User: The target is small ribosomal subunit protein bS6, from the Cyanobacteriota/Melainabacteria group.

Target sequence: MRKYELLCILKTGFDIESSDQTIASIENAIKGFNGSILITNKIGRKKLAYDIAKNRDAFYVVFDIEIGAEKIIELKRYLKLNETVLRSFVLIKKEKPAKTASRSAMSAN

Starting binder: GEEEILEEILKYLSGYSPSEQFIIIIEVLAPFKGNKEILEKVVEALIEEQVKDANPAEAKVLEENLEDFMDIIEKPQ

Predicted starting complex, target first:
């Protein structure tokens, strides 16, 4: 299991419910790949400076997820096939140089 | 020069999470159409930093992130 940030740029409808339906579908797909969603950050609707697939605006959402690295290609394929996802970016969540990572080694005592 | 601008952008972005970096690039920096080469180099640098810790499956998806970003800024209206 590794941690990722998933930035999704979603098609907007005339209302917010279409974005919520797409978000729920993405969350269900992540769970179907045996992943978990740590945080869902709905950034919101934004006008695009560059049209994406002829869309003038989009809904931005970021998911903090934990999922097996072997499932990342399958997750990206799901997102590419999802017609309401204009673009997606799977990004590795870096652990900060803070001391939190070193505490797992102490549990061996 | 442009190399100085590239270094300033990367220094500014270094304080943000990976997703925040991409949002800033898309919303704030990419609208300056005359800067496509600088933006490509910025995104390449961010991806190269992530690839250092990546396994093969992760590296493949990170390379697709670059392609998806370039499709956004290179397509004419």
């Amino acid at each position: 299991m590794r941690k990722y940030e998933l930035l999704c740029i979603l098609k907007t409808g005339f209302d917010i419910e279409s974005s919520d339906q797409t978000i729920a579908s993405i969350e269900n797909a992540i769970k179907g790949f045996n992943g978990s969603i740590l945080i869902t950050n709905k950034i919101g609707r934004k006008k695009l400076a560059y049209d994406i697939a002829k869309n003038r605006d989009a809904f931005y959402v970021v998911f903090d997820i934990e999922i097996g690295a072997e499932k990342i290609i399958e997750l990206k394929r799901y997102l590419k096939l999802n017609e309401t996802v204009l673009r997606s970016f799977v990004l590795i969540k870096k652990e900060k140089p803070a001391k939190t990572a070193s505490r797992s080694a102490m549990s061996a005592n | 020069g442009e190399e100085e601008i590239l270094e300033e952008i990367l220094k500014y972005l270094s304080g943000y999470s990976p997703s925040e970096q991409f949002i800033i690039i898309i919303e704030v920096l990419a609208p300056f159409k005359g800067n496509k080469e600088i933006l490509e180099k910025v995104v390449e640098a961010l991806i190269e930093e992530q690839v250092k810790d990546a396994n093969p499956a992760e590296a493949k998806v990170l390379e697709e992130n670059l392609e998806d970003f370039m499709d956004i800024i290179e397509k004419p209206q």

All structures and binding effects here are computed, not measured.

What does G15K+I73V do?

Reply: Predicted binding is unchanged. Binder loop position 15 has no steady target contact as glycine or lysine. In the binder's fourth helix, I73 rests against target Y50, which the shorter valine only grazes. Binder E49 and D53 also lose their links to target K94. The starting design remains the current lead.

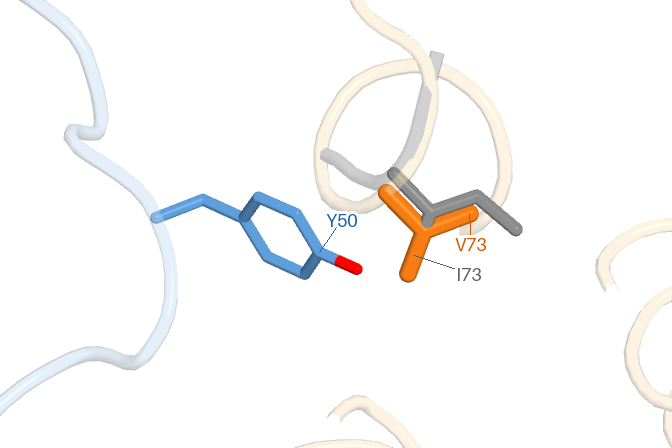
Close-up of I73V beside target Y50, with the old side chain gray, the new one orange and target residues blue. Only one of the repeated predictions is pictured each time, with dashes for its possible hydrogen bonds; the text counts only contacts that most of the models share.

User: What about P76N?

Reply: It is expected to neither help nor hurt. The asparagine, in the binder's terminal loop, reaches target Y50, where proline has no steady contact. Binder D71 gains a salt bridge to target R87, but binder F22 and I26 leave target F89, so gains and losses may cancel.

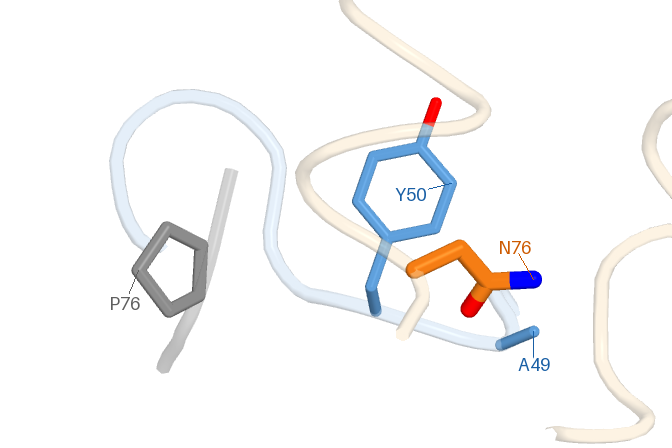
P76N with target A49 and Y50, the old binder overlaid on the new pose.

User: And K41R?

Reply: Predicted binding stays about the same. This swap in the binder's third helix keeps the positive charge, and neither side chain steadily touches the target.

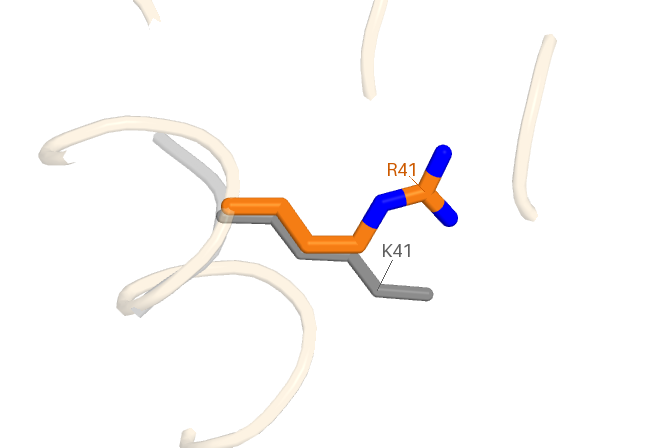
K41R, with no target residue near enough to draw.

User: How does F22L fare?

Reply: It leaves predicted binding essentially unchanged. F22, in the binder's second helix, lies against target F89 and L91. Leucine keeps both and adds target L7, so this hydrophobic patch seems not to require an aromatic ring. Binder E49 and D53 lose bonds to target K94, and the swap is not kept.

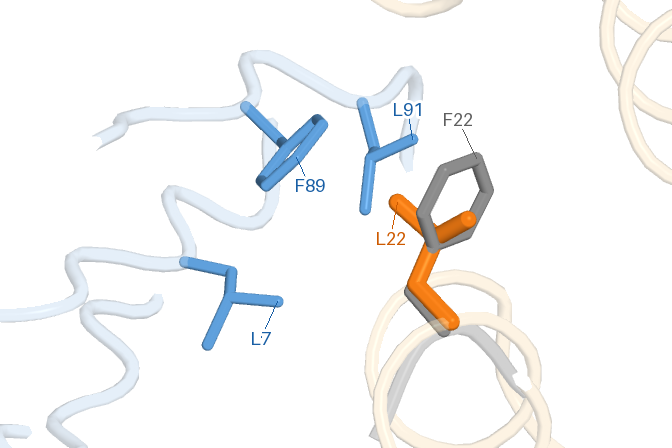
F22L among target L7, F89 and L91.

User: What happens with A30P+F69Y?

Reply: The pair has no clear effect on predicted binding. Proline, which has no amide hydrogen, loses the backbone hydrogen bond from binder A30 to target Y50. In the fourth helix, tyrosine only brushes target F89, which binder F69 packs against. Both losses appear tolerable.

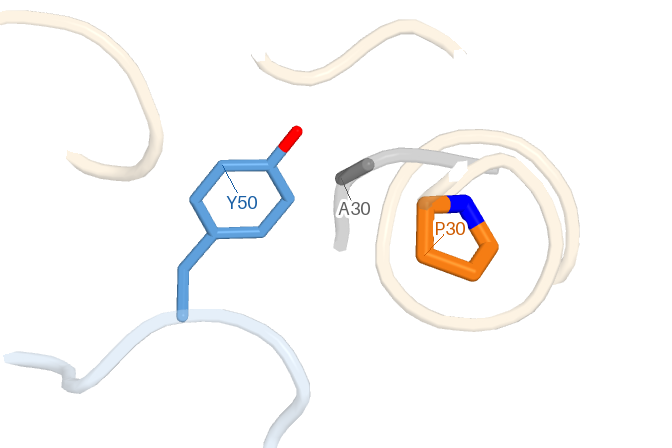
A30P next to target Y50.

User: And N65L+Q77Y?

Reply: Predicted binding is unchanged. N65, in the binder's fourth helix, touches target F89 and hydrogen-bonds to the backbone of target V90. Leucine keeps the packing but cannot make that bond. At the binder's tip, tyrosine gives up the contact of Q77 with target D51.

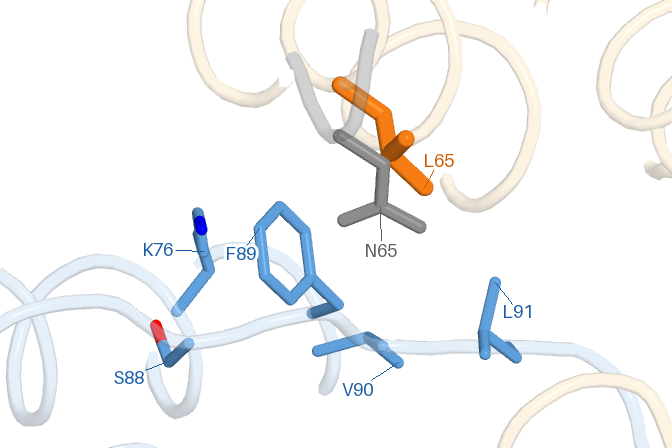
N65L with target K76, S88, F89, V90 and L91.

User: What does I73V do alone?

Reply: It is predicted to neither stabilize nor destabilize the complex. This time the valine stays against target Y50, as binder I73 does, suggesting that the extra carbon of isoleucine matters little.

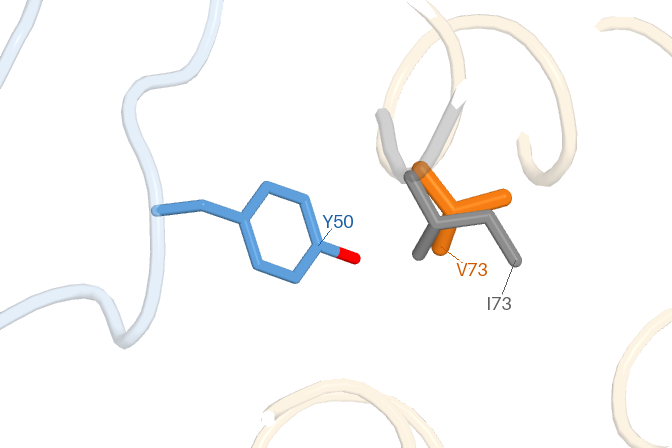
I73V beside target Y50.

User: How about Q50R+A54M?

Reply: This mutant is predicted to destabilize the complex severely. Q50, in the binder's third helix, lies against target L91 and I92 and hydrogen-bonds to the I92 backbone. Arginine keeps that bond but leaves L91 for target K94, a like charge. In the binder's next loop, methionine presses on I92, which A54 hardly reaches, while binder L62 loses its hold there. Crowding and charge repulsion are both plausible, but neither swap can be singled out.

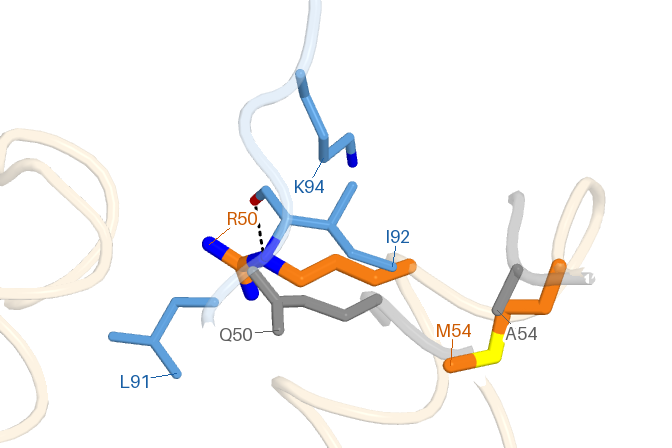
Q50R+A54M with target L91, I92 and K94.

User: What about K33W?

Reply: No real change in binding is predicted. Binder loop residue K33 only skims target Y50, and tryptophan finds no steady partner, so its large hydrophobic surface apparently goes unused.

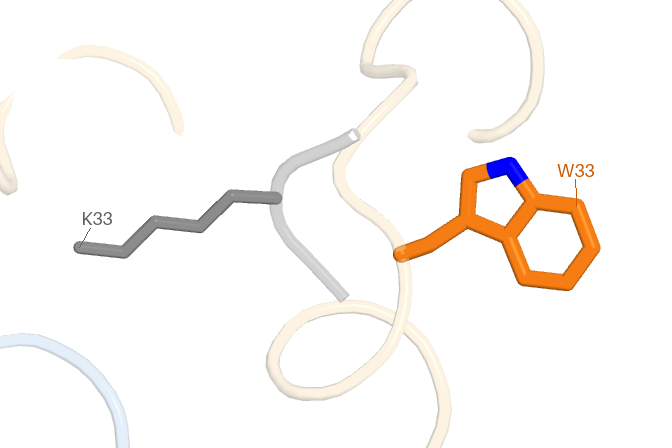
K33W, the old binder overlaid on the new pose, with no target residue near enough to draw.

User: And S19V+V61L?

Reply: Predicted binding is reduced. S19, in the binder's second helix, hydrogen-bonds to target E5 through both side chain and backbone. Valine loses those bonds, though it still touches target E5 and V62 and adds L7 and L91. In the fourth helix, leucine keeps the contacts of V61 with target I72, I73, K76 and V90, but neighboring binder L62 leaves target I92. Depriving the glutamate of a polar partner may be costly, as may the extra bulk at 61.

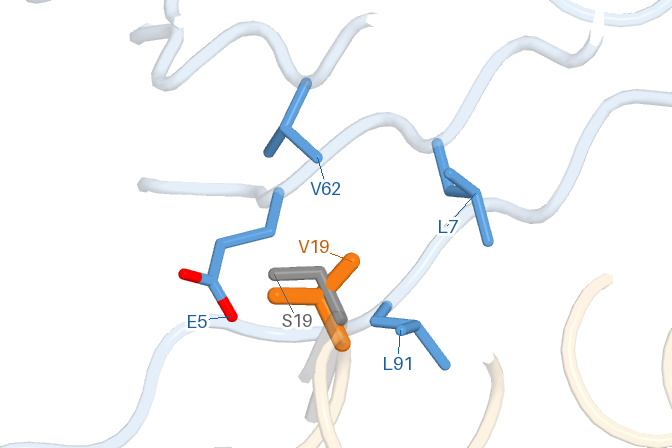
S19V with target E5, L7, V62 and L91.

User: What does F32I do?

Reply: Predicted binding holds steady. Binder F32 sits in a loop on the fringe of target Y50, and isoleucine makes no lasting contact, so there is probably little to lose.

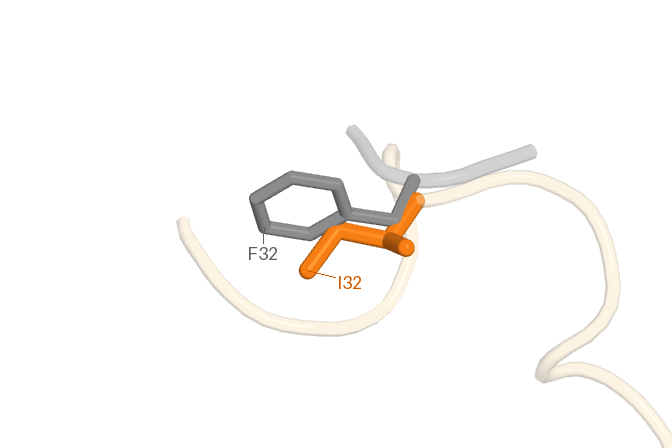
F32I, with no target residue near enough to draw.

User: And Q77L?

Reply: It is expected to make little difference. The binder's last residue moves from target D51 to Y50, whose ring suits a leucine. Binder A30 and I73 meanwhile lose contact with Y50, perhaps offsetting the gain.

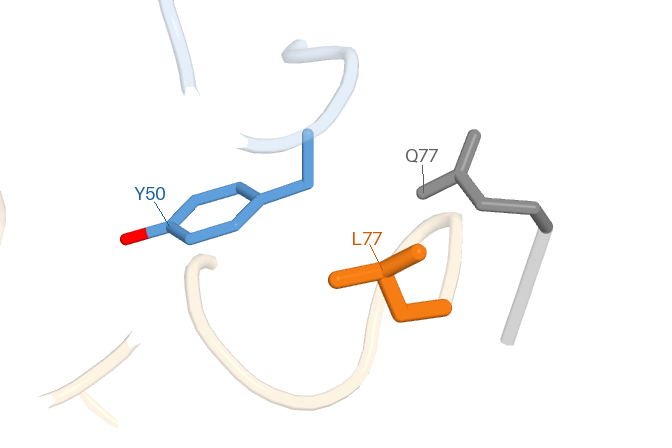
Q77L at target Y50, the old binder overlaid on the new pose.

User: How does N65W fare?

Reply: It is expected to hurt binding. Tryptophan spreads over target K76, F89 and V90 but loses the hydrogen bond to the V90 backbone, and binder F22 and I26 come off F89. The N65L+Q77Y mutant shares those losses without a predicted penalty, so the bulky ring itself is the likelier problem.

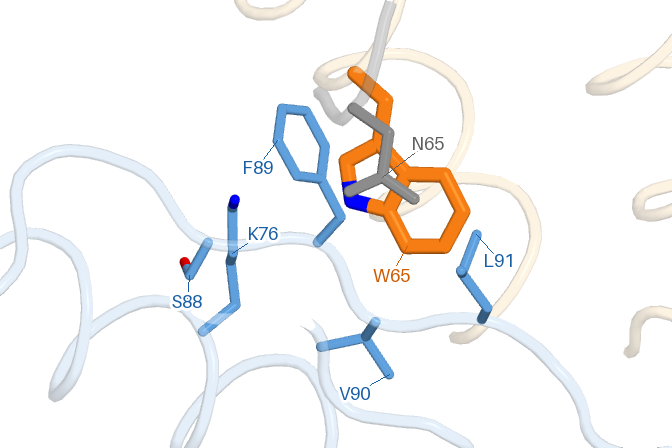
N65W with target K76, S88, F89, V90 and L91.

User: What about S17Q+E58R?

Reply: The pair is predicted to destabilize the complex. E58, in the binder's fourth helix, forms a salt bridge with target R2, hydrogen-bonds to Y4 and packs against A69 and I92. Arginine loses all of this and puts a positive charge near R2. At binder loop position 17, where serine scarcely meets target E5, glutamine contacts E5 and hydrogen-bonds to the target K94 backbone. The charge reversal is a likely cause, though it is not isolated.

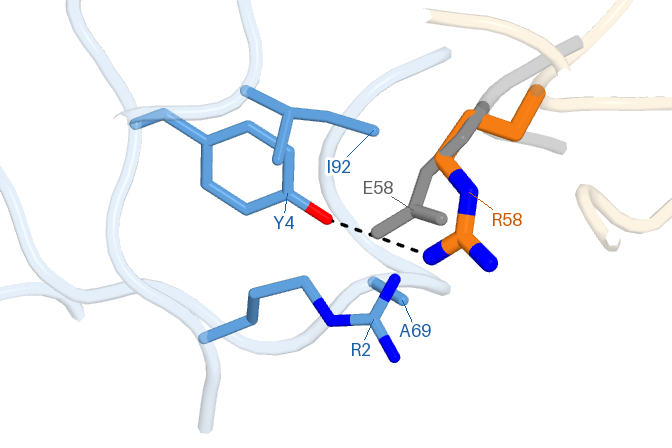
E58R with target R2, Y4, A69 and I92.

User: And S17L?

Reply: Predicted binding is reduced. Leucine makes no steady target contact, yet the adjoining binder helix rearranges: P18 leaves target L91, S19 stops packing on target E5 and V62, and E20 and I24 meet target I43 and K46. Serine often caps the start of a helix, so it may position this one. If so, S17Q could share the blame in the previous mutant.

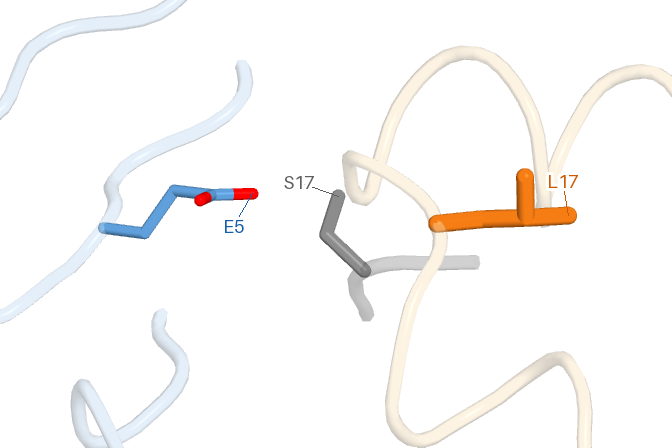
S17L near target E5.

User: What does I73M do?

Reply: Predicted binding is about level with the current lead. Methionine loses the contact of binder I73 with target Y50, and binder E64 loses its salt bridge to target K80. Neither seems essential.

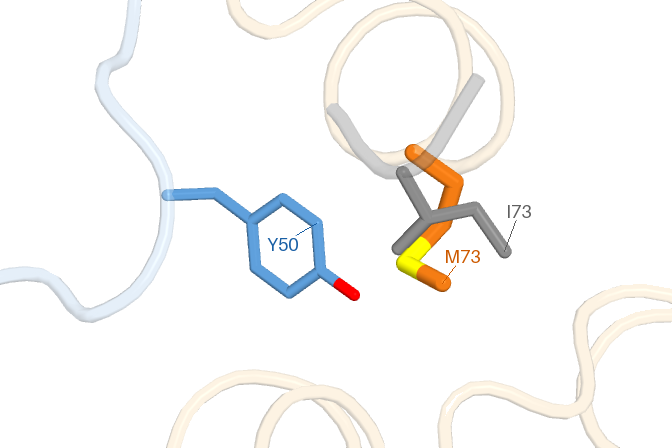
I73M near target Y50.

User: How about L6V+E27T?

Reply: Predicted binding is improved, and this mutant becomes the current lead. Position 6, in the binder's first helix, has no steady target contact before or after. In the second helix, threonine keeps the packing of E27 on target K46 and Y60 but gives up the salt bridge to K46, while binder K75 gains contact with target Y50. A compact side chain may fit better at 27, or V6 may adjust the binder's fold. The contacts do not settle which swap is responsible.

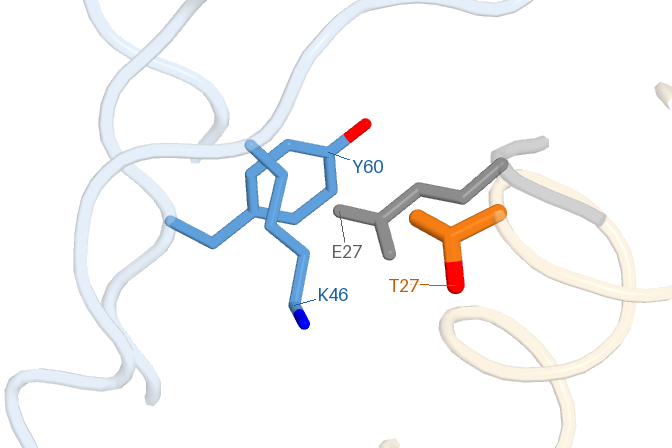
E27T with target K46 and Y60.

User: And V51L on that background?

Reply: It leaves predicted binding unchanged, and V51 stays. Neither residue at this position in the binder's third helix steadily touches the target. Binder E58 loses contact with target A69, and binder L62 with target I92, at no evident cost.

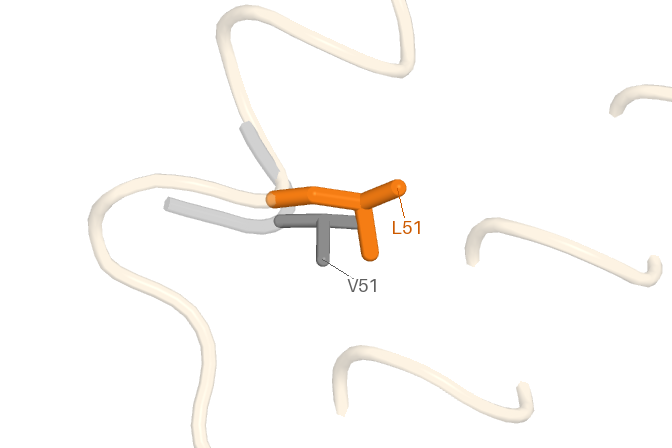
V51L, with no target residue near enough to draw.

User: What does F22L do in the current lead?

Reply: Here it is expected to help, and it is carried forward. Leucine again keeps target F89 and L91 and adds L7. Binder D71 gains a backbone hydrogen bond to target Y50, binder I72 trades target F89 for I9, and binder P31 leaves target A49. The leucine's own partners are the same as when the swap was neutral, so the benefit may depend on how the helices settle with V6 and T27 present.

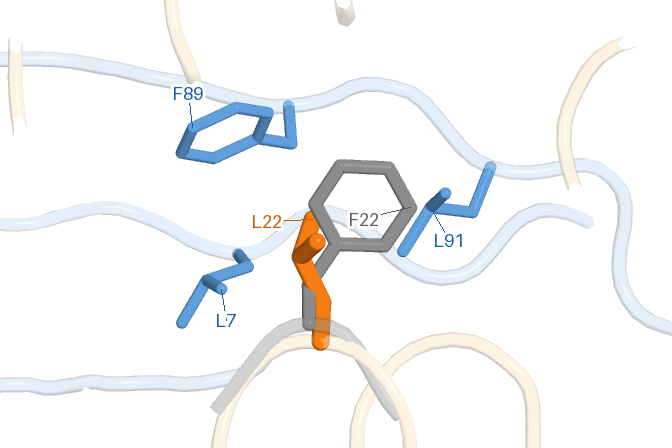
F22L among target L7, F89 and L91.

User: Which design is best overall, and what does this target want?

Reply: The best carries L6V+F22L+E27T. Its predicted binding is greatly improved over the start, and its interface is modelled with confidence.

Final binder: GEEEIVEEILKYLSGYSPSEQLIIIITVLAPFKGNKEILEKVVEALIEEQVKDANPAEAKVLEENLEDFMDIIEKPQ

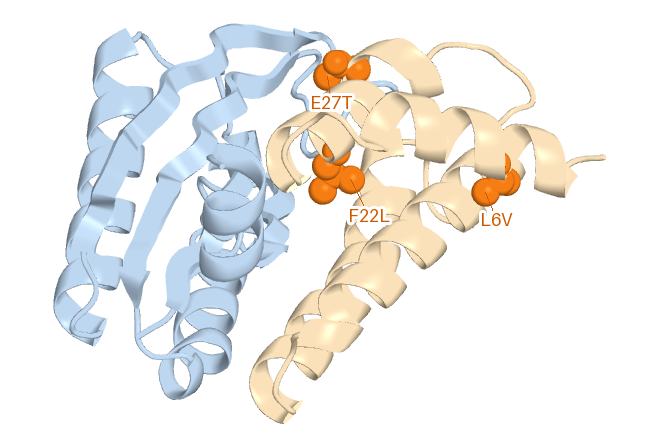
The final complex, with the target pale blue, the binder pale orange and the changed side chains as orange spheres.

The predictions favor hydrophobic cover for the target's strands around L7, F89, V90, L91 and I92, supplied by the binder's P18, L22, I23, I26, V61, L62 and F69. Leucine is favored at 22 alongside V6 and T27, the latter resting on target K46 and Y60.

Around that core, they favor keeping well-matched polar residues on the binder: a small hydrogen-bonding S19 for target E5, an acidic E58 for target R2 and Y4, and Q50 and N65 for the target backbone at I92 and V90. The evidence for 19, 50 and 58 comes from paired swaps, and 65 tolerates leucine in one mutant. Serine is also favored at 17, probably for structural reasons.

The predictions disfavor tryptophan at binder 65, leucine at 17, and the pairs S19V+V61L, S17Q+E58R and especially Q50R+A54M. That suggests avoiding added bulk in snug sites and positive charge near target R2 or K94. Salt bridges to target K46, K80 and K94 appear dispensable, and the swaps tried at binder 32, 33, 73, 76 and 77, around target Y50, make little predicted difference.